# A nanobody against a bacterial methyltransferase domain

The target is a bacterial methyltransferase type 11 domain-containing protein.

Target sequence: MHIKVGGYFLFNIEHPTFTAGVNEDWIYDENGKPKYWPIDNYYYTGERETNFLGQRVIKQHHTLTQILNPLIKCGFQIEAIEEAMPSADMMGMPGMCHEMRRPMMLLVKVKKV

Starting nanobody, numbered sequentially along the chain: QVQLVESGGGLVQAGGSLRLSCTASGRPLWKYFLAWFRQAPGKERDRVSAILWMVGGTWYHDSVKGRFTISRDNAKNTVYLQMNSLKPEDTAVYYCAALLGLSLDGPDIADYWGQGTQVTVSS

A model of the two together, with the target as the first chain:
């Protein structure tokens, strides 16, 4: 991607607290409802292996520092960040209320300087 | 597998209105920007508008601000583009797309594209 000096870029990525989630899953109560989102090994970055439906899934985990500071070093100014949450009209969707319990997404707006 | 299906295109006189629909099927695209692009003959495909589905935030190309409105209906898994005060230069094939990022000064890369719907604005 080529961004001119003075240009803006807006991107959405998985939040570090989401990617640091153990197996990227909740701990469930006895009724099968989400109880806790367990975060562990936050500073151990890189590939994480999860097991979903018997298949190995490889995902990347990076800290907030690893996401944001390289943008600054490469000549971007961080204009805004948003730990995005569902809008009010999304809250009626099944299971969406649990997205208020930890951020899944990090929205970042940067400007090339 | 995700499919994006556009509808609502057609022929309209200048000053008229049309509403485009883009229905997603397969799986939810809540983390995506859903965007409308347009391509006139001999021109590059340009992003007209976008909405970040989960959050509801919207973005518009300067040439359509105040005339076009993007919205979505979560129950129907559908994104709309309300196009008012249409001009002959709005004539194009309109495409729905799903993207993870928006650039103001470079090409956008979309994960999914629709097949397009023709909009023709006559004088």
């Amino acid at each position: 991607m080529h961004i001119k000096v003075g240009g803006y870029f807006l991107f959405n990525i998985e939040h570090p607290t989401f990617t640091a989630g153990v197996n990227e899953d909740w701990i469930y109560d006895e009724n099968g409802k989400p109880k806790y989102w367990p975060i562990d090994n936050y500073y151990y970055t890189g590939e994480r292996e999860t097991n979903f439906l018997g298949q190995r899934v490889i995902k990347q985990h990076h800290t907030l520092t690893q996401i944001l500071n390289p943008l600054i070093k490469c000549g971007f100014q961080i204009e805004a960040i948003e730990e995005a949450m569902p809008s009010a009209d999304m809250m009626g969707m099944p299971g969406m209320c649990h997205e208020m319990r930890r951020p899944m997404m990090l929205l970042v707006k940067v400007k090339k300087v | 597998q995700v499919q994006l299906v556009e509808s609502g295109g057609g022929l309209v006189q200048a000053g008229g209105s049309l509403r485009l629909s883009c229905t997603a099927s397969g799986r939810p695209l809540w983390k995506y920007f859903l965007a409308w692009f347009r391509q006139a003959p001999g021109k590059e495909r340009d992003r007209v508008s976008a909405i970040l589905w989960m959050v509801g935030g919207t973005w518009y190309h300067d040439s359509v601000k105040g005339r076009f409105t993007i919205s979505r209906d979560n129950a129907k898994n559908t994104v709309y583009l309300q196009m008012n005060s249409l001009k002959p230069e709005d004539t194009a094939v309109y495409y729905c797309a799903a993207l993870l990022g928006l650039s103001l000064d470079g090409p956008d890369i979309a994960d999914y594209w629709g097949q397009g719907t023709q909009v023709t604005v006559s004088s």

All structures and binding outcomes here were predicted by a computer model, and none was measured in an experiment.

## CDR3 and the neighbouring loops

Trial 1 made the swap S103P in the nanobody's CDR3, and predicted affinity fell against the starting design, our first reference. The serine had rested against target F9, between binder L102 and L104, whose backbones hydrogen-bonded to target L10 and Y8. This part of CDR3 therefore lay along a target strand, paired backbone to backbone. Proline lacks an amide hydrogen and restricts the chain's shape, so it may have disturbed that pairing. The model could not place the variant with confidence, however, so its contacts were unknown.

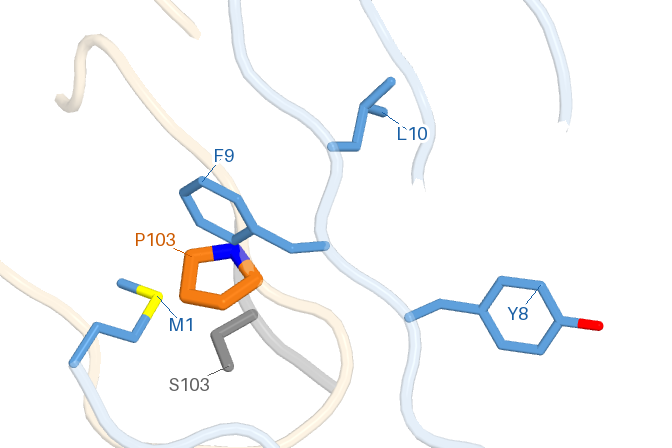
S103P, laid onto the earlier design's pose near target M1, Y8, F9 and L10, with the old side chain in gray, the new one in orange and target residues in blue. These views use one predicted model apiece and draw its polar contacts as dashes; only those that persist from model to model count as bonds in the text.

Trial 2 combined F33Y in CDR1 with V55A in CDR2. The pair ranked worse than the reference and gave no reliable pose. Binder F33 had packed against target L10, while V55 had only grazed target A84, M85 and S87. A hydroxyl could be awkward in a greasy contact with leucine, but the trial could not separate that from the trimming of the valine.

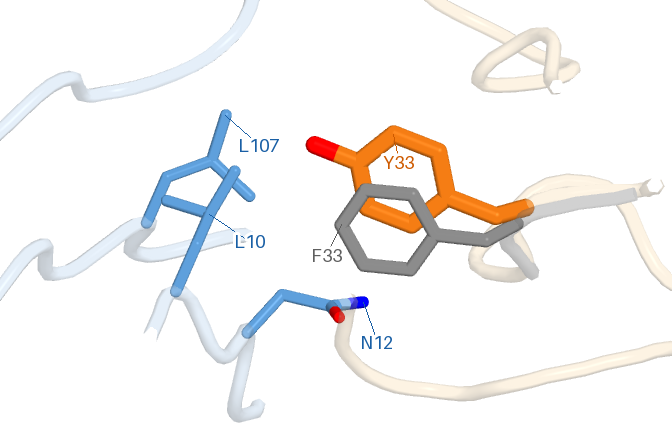
F33Y beside target L10, N12 and L107.

In trial 3, M54R in CDR2, predicted affinity fell steeply. The methionine had nestled against target M85, P86 and M105, and its backbone had hydrogen-bonded to target S87. The arginine variant could not be docked convincingly. A likely explanation was that a charged group, which is costly to strip of water, did not suit such nonpolar surroundings.

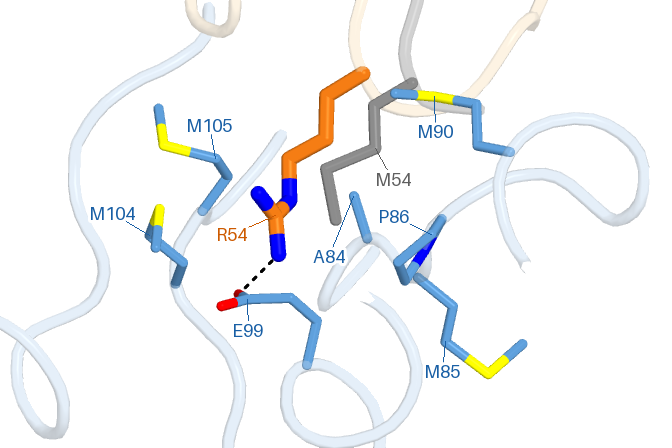
M54R among target A84, M85, P86, M90, E99, M104 and M105.

Trial 4 returned to CDR3 with G101Y, which ranked worse. The glycine had made only light contact with target F9, L10 and F11, and the tyrosine version had no dependable pose. Light contact need not mean spare room. Binder position 101 lay between residues bonded to the target backbone, where glycine's small size and conformational freedom may both have mattered.

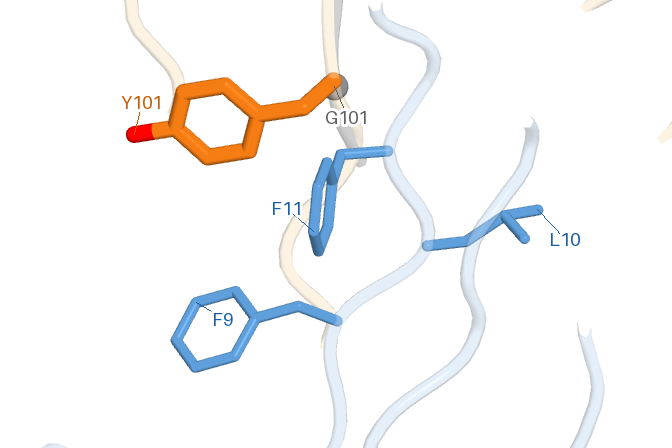
G101Y next to target F9, L10 and F11.

With V55T in trial 5, predicted affinity was essentially unchanged. Threonine has nearly the shape of valine, with a hydroxyl in place of a methyl, and it brushed target A84, M85 and S87 just as valine had. This marginal CDR2 position seemed indifferent to a little polarity. The starting design remained the reference.

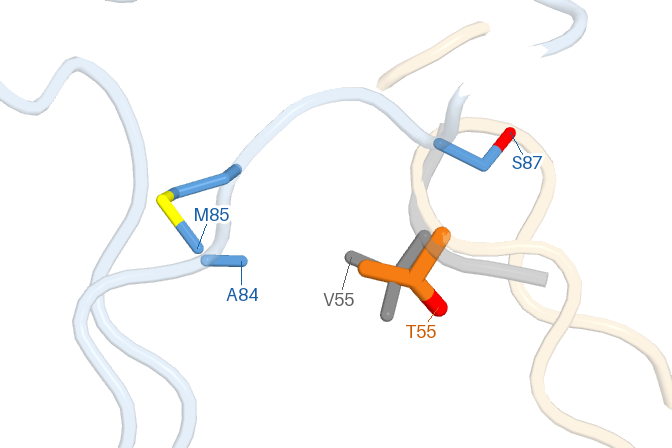
V55T near target A84, M85 and S87.

Trial 6 tested L100T in CDR3, and predicted affinity rose. Leucine and threonine made the same backbone hydrogen bond with target N12, so the contacts did not explain the gain. Threonine branches close to the backbone and favors extended conformations, which might have helped the loop lie along the target strand. T100 was carried forward in the new reference.

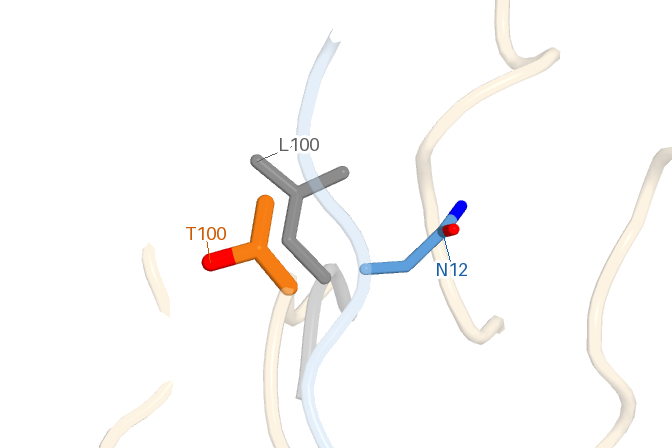
L100T beside target N12.

Trial 7 paired K31R in CDR1 with L102D in CDR3 and ranked far worse. Binder K31 had formed a hydrogen bond from its backbone to target N12, and L102 had paired with the backbone of target L10. The variant's pose was too uncertain to show what became of either bond. Arginine keeps lysine's charge, whereas aspartate brings a new charge beside a hydrophobic strand and is a poor strand former. That made L102D the more natural suspect, though neither swap was tested alone.

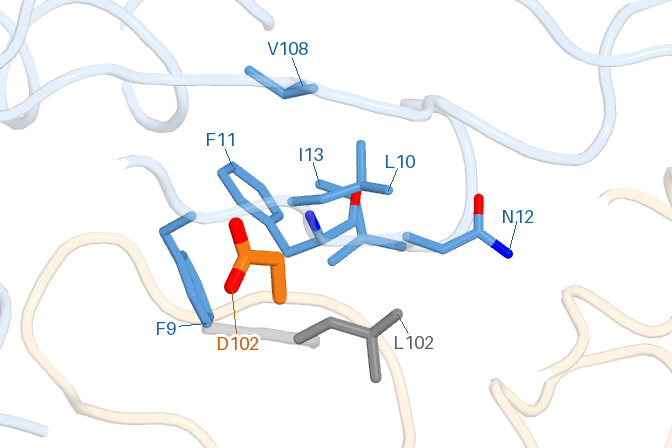
L102D, laid onto the earlier design's pose, with target F9, L10, F11, N12, I13 and V108.

## The methionine patch and the strand edge

Trial 8, W30L in CDR1, ranked about level with the reference. The leucine packed against target M104, as the tryptophan had, and binder M54 picked up a contact with target M85. A smaller hydrophobic side chain apparently served about as well here. With no clear gain, the reference kept W30.

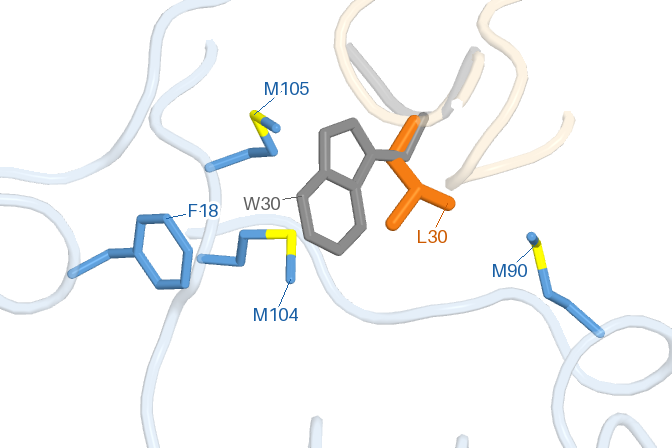
W30L with target F18, M90, M104 and M105.

Predicted affinity fell in trial 9, which introduced G101P. The glycine had skimmed target F9, L10 and F11, and the model found no trustworthy placement for the proline variant. Both a large aromatic residue and a small rigid one had now cost something at this CDR3 position. That suggested a need for very little bulk, for a backbone shape that glycine adopts easily, or for both.

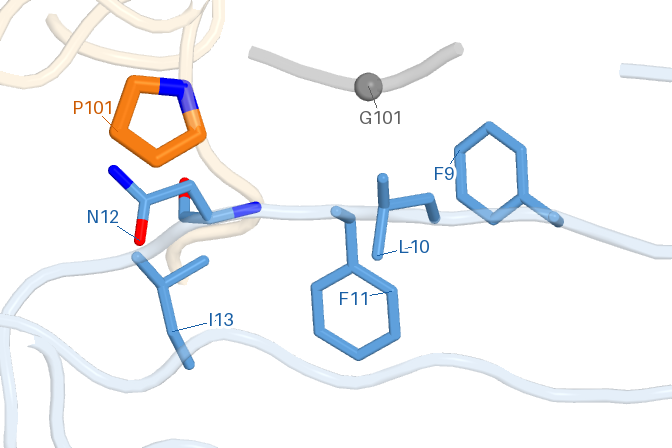
G101P, superposed on the earlier design's pose, alongside target F9, L10, F11, N12 and I13.

Trial 10 made the CDR3 swap L104F, and the design ranked better. Like the leucine, the phenylalanine hydrogen-bonded through its backbone to target Y8 and packed against that residue. An aromatic ring offers a broad, flat face to a tyrosine, which may have improved the fit. Elsewhere, binder M54 gained contact with target M104 and framework R72 with target M90, while binder D105 lost a hydrogen bond to the backbone of target Y8. The benefit may thus have been partly indirect. F104 joined T100 in the reference.

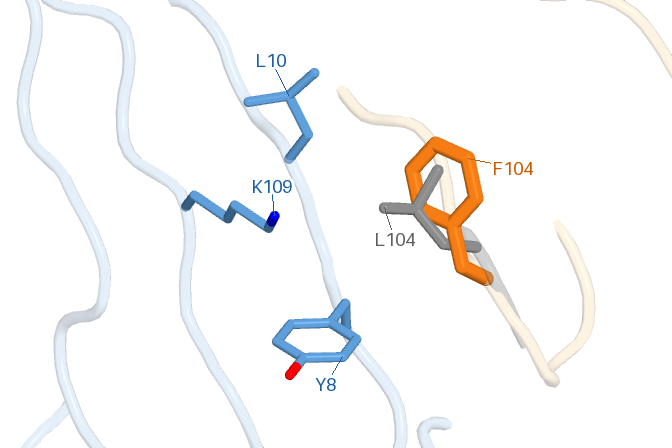
L104F with target Y8, L10 and K109.

Trial 11 put an aromatic residue nearby with L102Y, and predicted affinity dropped sharply. The tyrosine kept the leucine's backbone hydrogen bond with target L10, so the contacts gave no clear cause. Perhaps its bulk or its hydroxyl fitted poorly against the strand. In any case, preserving the backbone pairing was not enough to preserve the ranking.

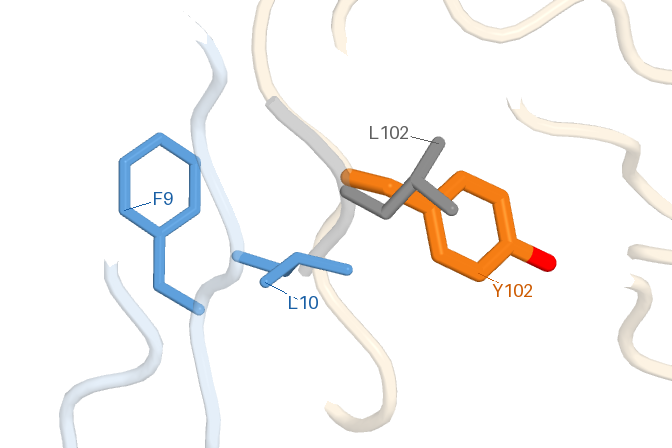
L102Y next to target F9 and L10.

## The hydrophobic strands and the rim

Trial 12, L52I/G106L, ranked worse than the reference. In CDR2, L52 had packed against target N12 and L107, and isoleucine kept only the L107 contact. In CDR3, G106 had just reached target H2, whereas leucine lay against target M1, H2 and I3. Binder F33 also gained contact with target L107 and binder V55 with target A84, while binder M54 lost target M104. The added contacts did not add up to a better design. The cost could have come from the altered branching at 52, the loss of glycine's flexibility at 106, or both.

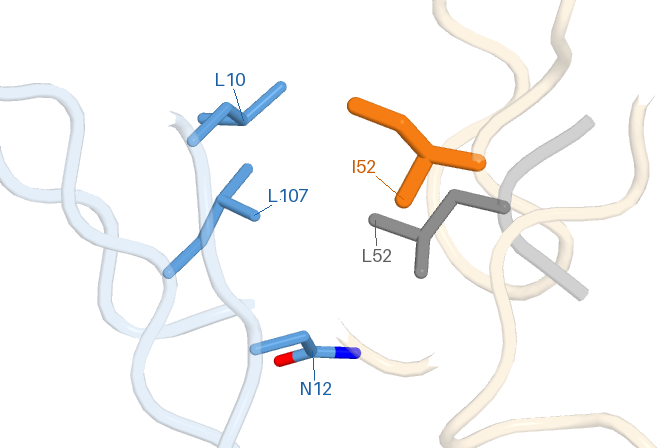
L52I with target L10, N12 and L107.

In trial 13, the single CDR1 swap F33M ranked far worse. The phenylalanine had packed on target L10, and the methionine variant had no convincing binding pose. Methionine is hydrophobic too, so greasiness alone seemed insufficient. Together with the earlier pair containing F33Y, this hinted that the site preferred a rigid ring with no polar tip, although only the methionine was tested by itself.

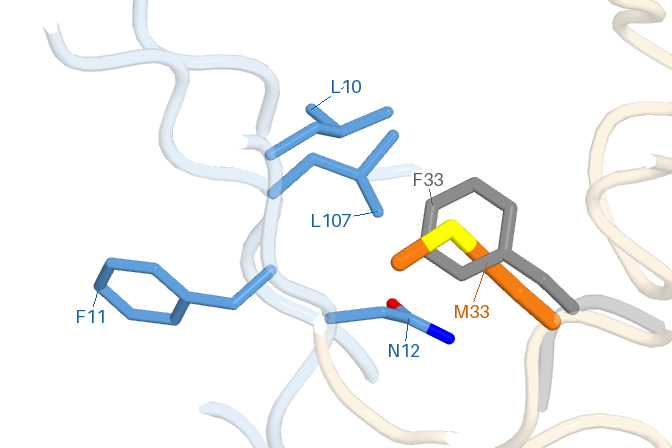
F33M among target L10, F11, N12 and L107.

Trial 14 tried I109T in CDR3, and predicted affinity held about steady. Neither isoleucine nor threonine kept up any contact with the target, which was consistent with so little change. The reference retained I109.

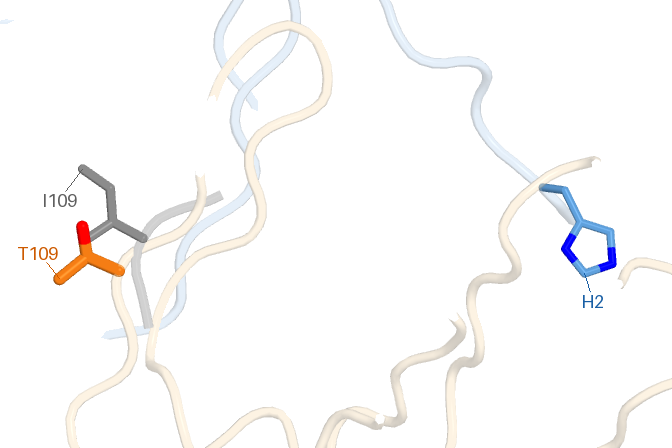
I109T, shown with target H2.

For trial 15 the swaps were L52F/G101P, and predicted affinity fell a long way. Binder L52 had sat against target N12 and L107, and G101 had lightly touched target F9, L10 and F11. No confident model of the complex emerged. G101P had already ranked worse alone, on an earlier reference. The larger fall here suggested that phenylalanine added a cost, perhaps by crowding a site shaped for leucine, but L52F was never isolated.

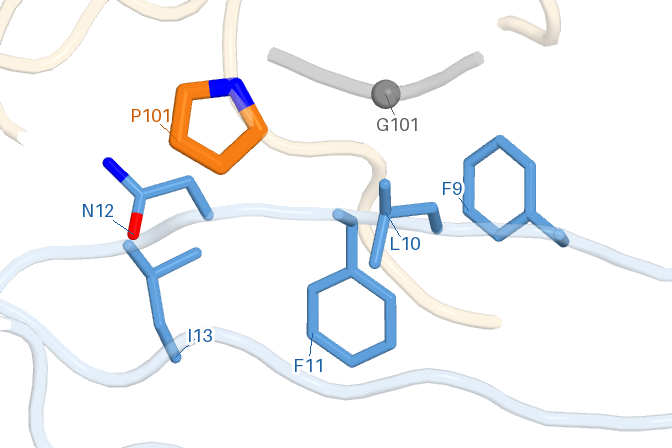
G101P, placed on the earlier design's pose, near target F9, L10, F11, N12 and I13.

## CDR2 and its surroundings

Trial 16 brought together G57K in CDR2 and L102I in CDR3, and predicted affinity rose. The glycine had made no lasting contact, whereas the lysine formed a salt bridge with target E82. The isoleucine kept the backbone hydrogen bond with target L10 and also packed against that residue. Being nonpolar, compact and well suited to strands, it made chemical sense where the aspartate and tyrosine variants had fared poorly. Either swap could have supplied the gain, and both passed into the reference.

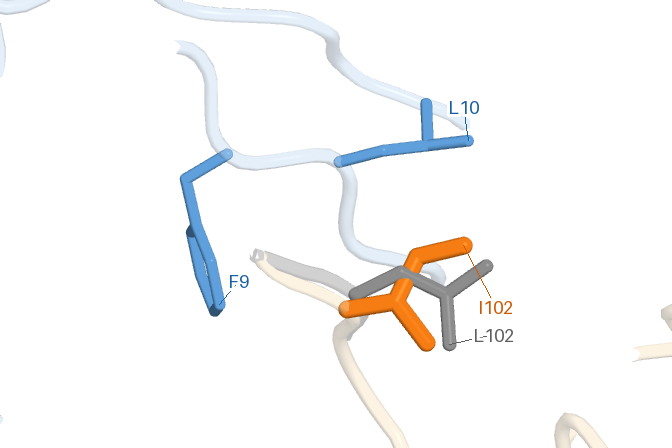
L102I beside target F9 and L10.

Trial 17 made the swap M54W, which ranked better than that reference. The methionine had packed on target P86 and M105 and paired with the backbone of target S87. Tryptophan kept those contacts, added packing against target A84, M85, M90, M96, E99 and M104, and formed a hydrogen bond to the backbone of target A84. Binder W30 moved its contacts from target E14 and M105 to target M90 and M96, and binder P28 lost touch with target F52.

The indole appeared to fill a methionine-rich pocket that the slimmer side chain had only partly occupied. Arginine is also large and can also donate hydrogen bonds, so its poor showing suggested that the bulk needed to be uncharged and mostly nonpolar. W54 was kept.

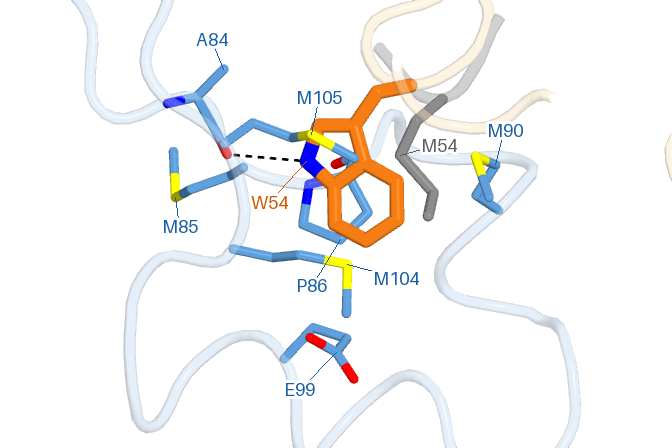
M54W among target A84, M85, P86, M90, E99, M104 and M105.

## What the predictions favor

The best design overall carried M54W/G57K/L100T/L102I/L104F. It ranked far better than the start, and its interface was predicted with confidence.

Final nanobody: QVQLVESGGGLVQAGGSLRLSCTASGRPLWKYFLAWFRQAPGKERDRVSAILWWVGKTWYHDSVKGRFTISRDNAKNTVYLQMNSLKPEDTAVYYCAALTGISFDGPDIADYWGQGTQVTVSS

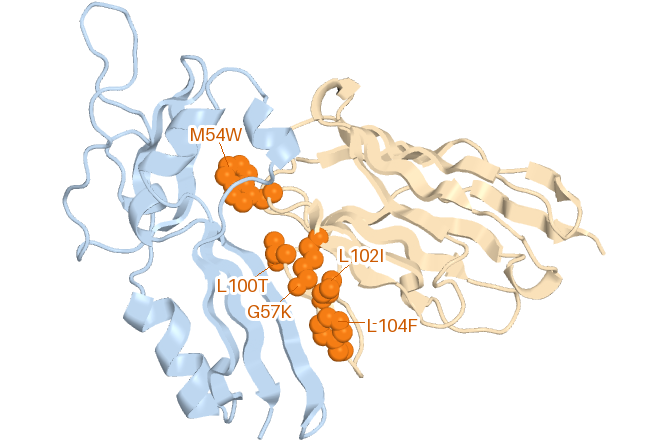
The whole final complex, with the target in pale blue, the binder in pale orange and the side chains that differ from the start as orange spheres.

Along the target strand from Y8 to N12, the predictions favor a CDR3 that pairs backbone to backbone, with binder T100 on target N12, I102 on L10 and F104 on Y8. They favor threonine over leucine at 100, a compact aliphatic residue at 102 and a phenyl ring at 104, with G101 and S103 left in place. Beside this, binder F33 covered target L10 and F11, W59 lay on L10, L52 packed on N12 and L107, and the backbone of K31 bonded to N12. The rankings support keeping phenylalanine at 33 and, less firmly, leucine at 52.

In the methionine-rich pocket, the predictions favor a large, uncharged aromatic residue at binder position 54, with its backbone paired to target S87. Binder W30 and W53 added hydrophobic cover over target M90, though leucine did about as well at 30. At the polar edge, framework R72 bonded to target S87 and D89, and framework N74 to D89, but neither was varied. Binder K57 may help, although its salt bridge with target E82 was not among the final model's main contacts. Binder positions 55 and 109 tolerated threonine.

The predictions argue against arginine at binder position 54, methionine at 33, proline at 101 or 103, and tyrosine at 101 or 102. Aspartate at 102 is also suspect, though it was seen only in a pair. Overall, they favor an undisturbed pairing along the strand and a well-filled, largely nonpolar pocket next to it.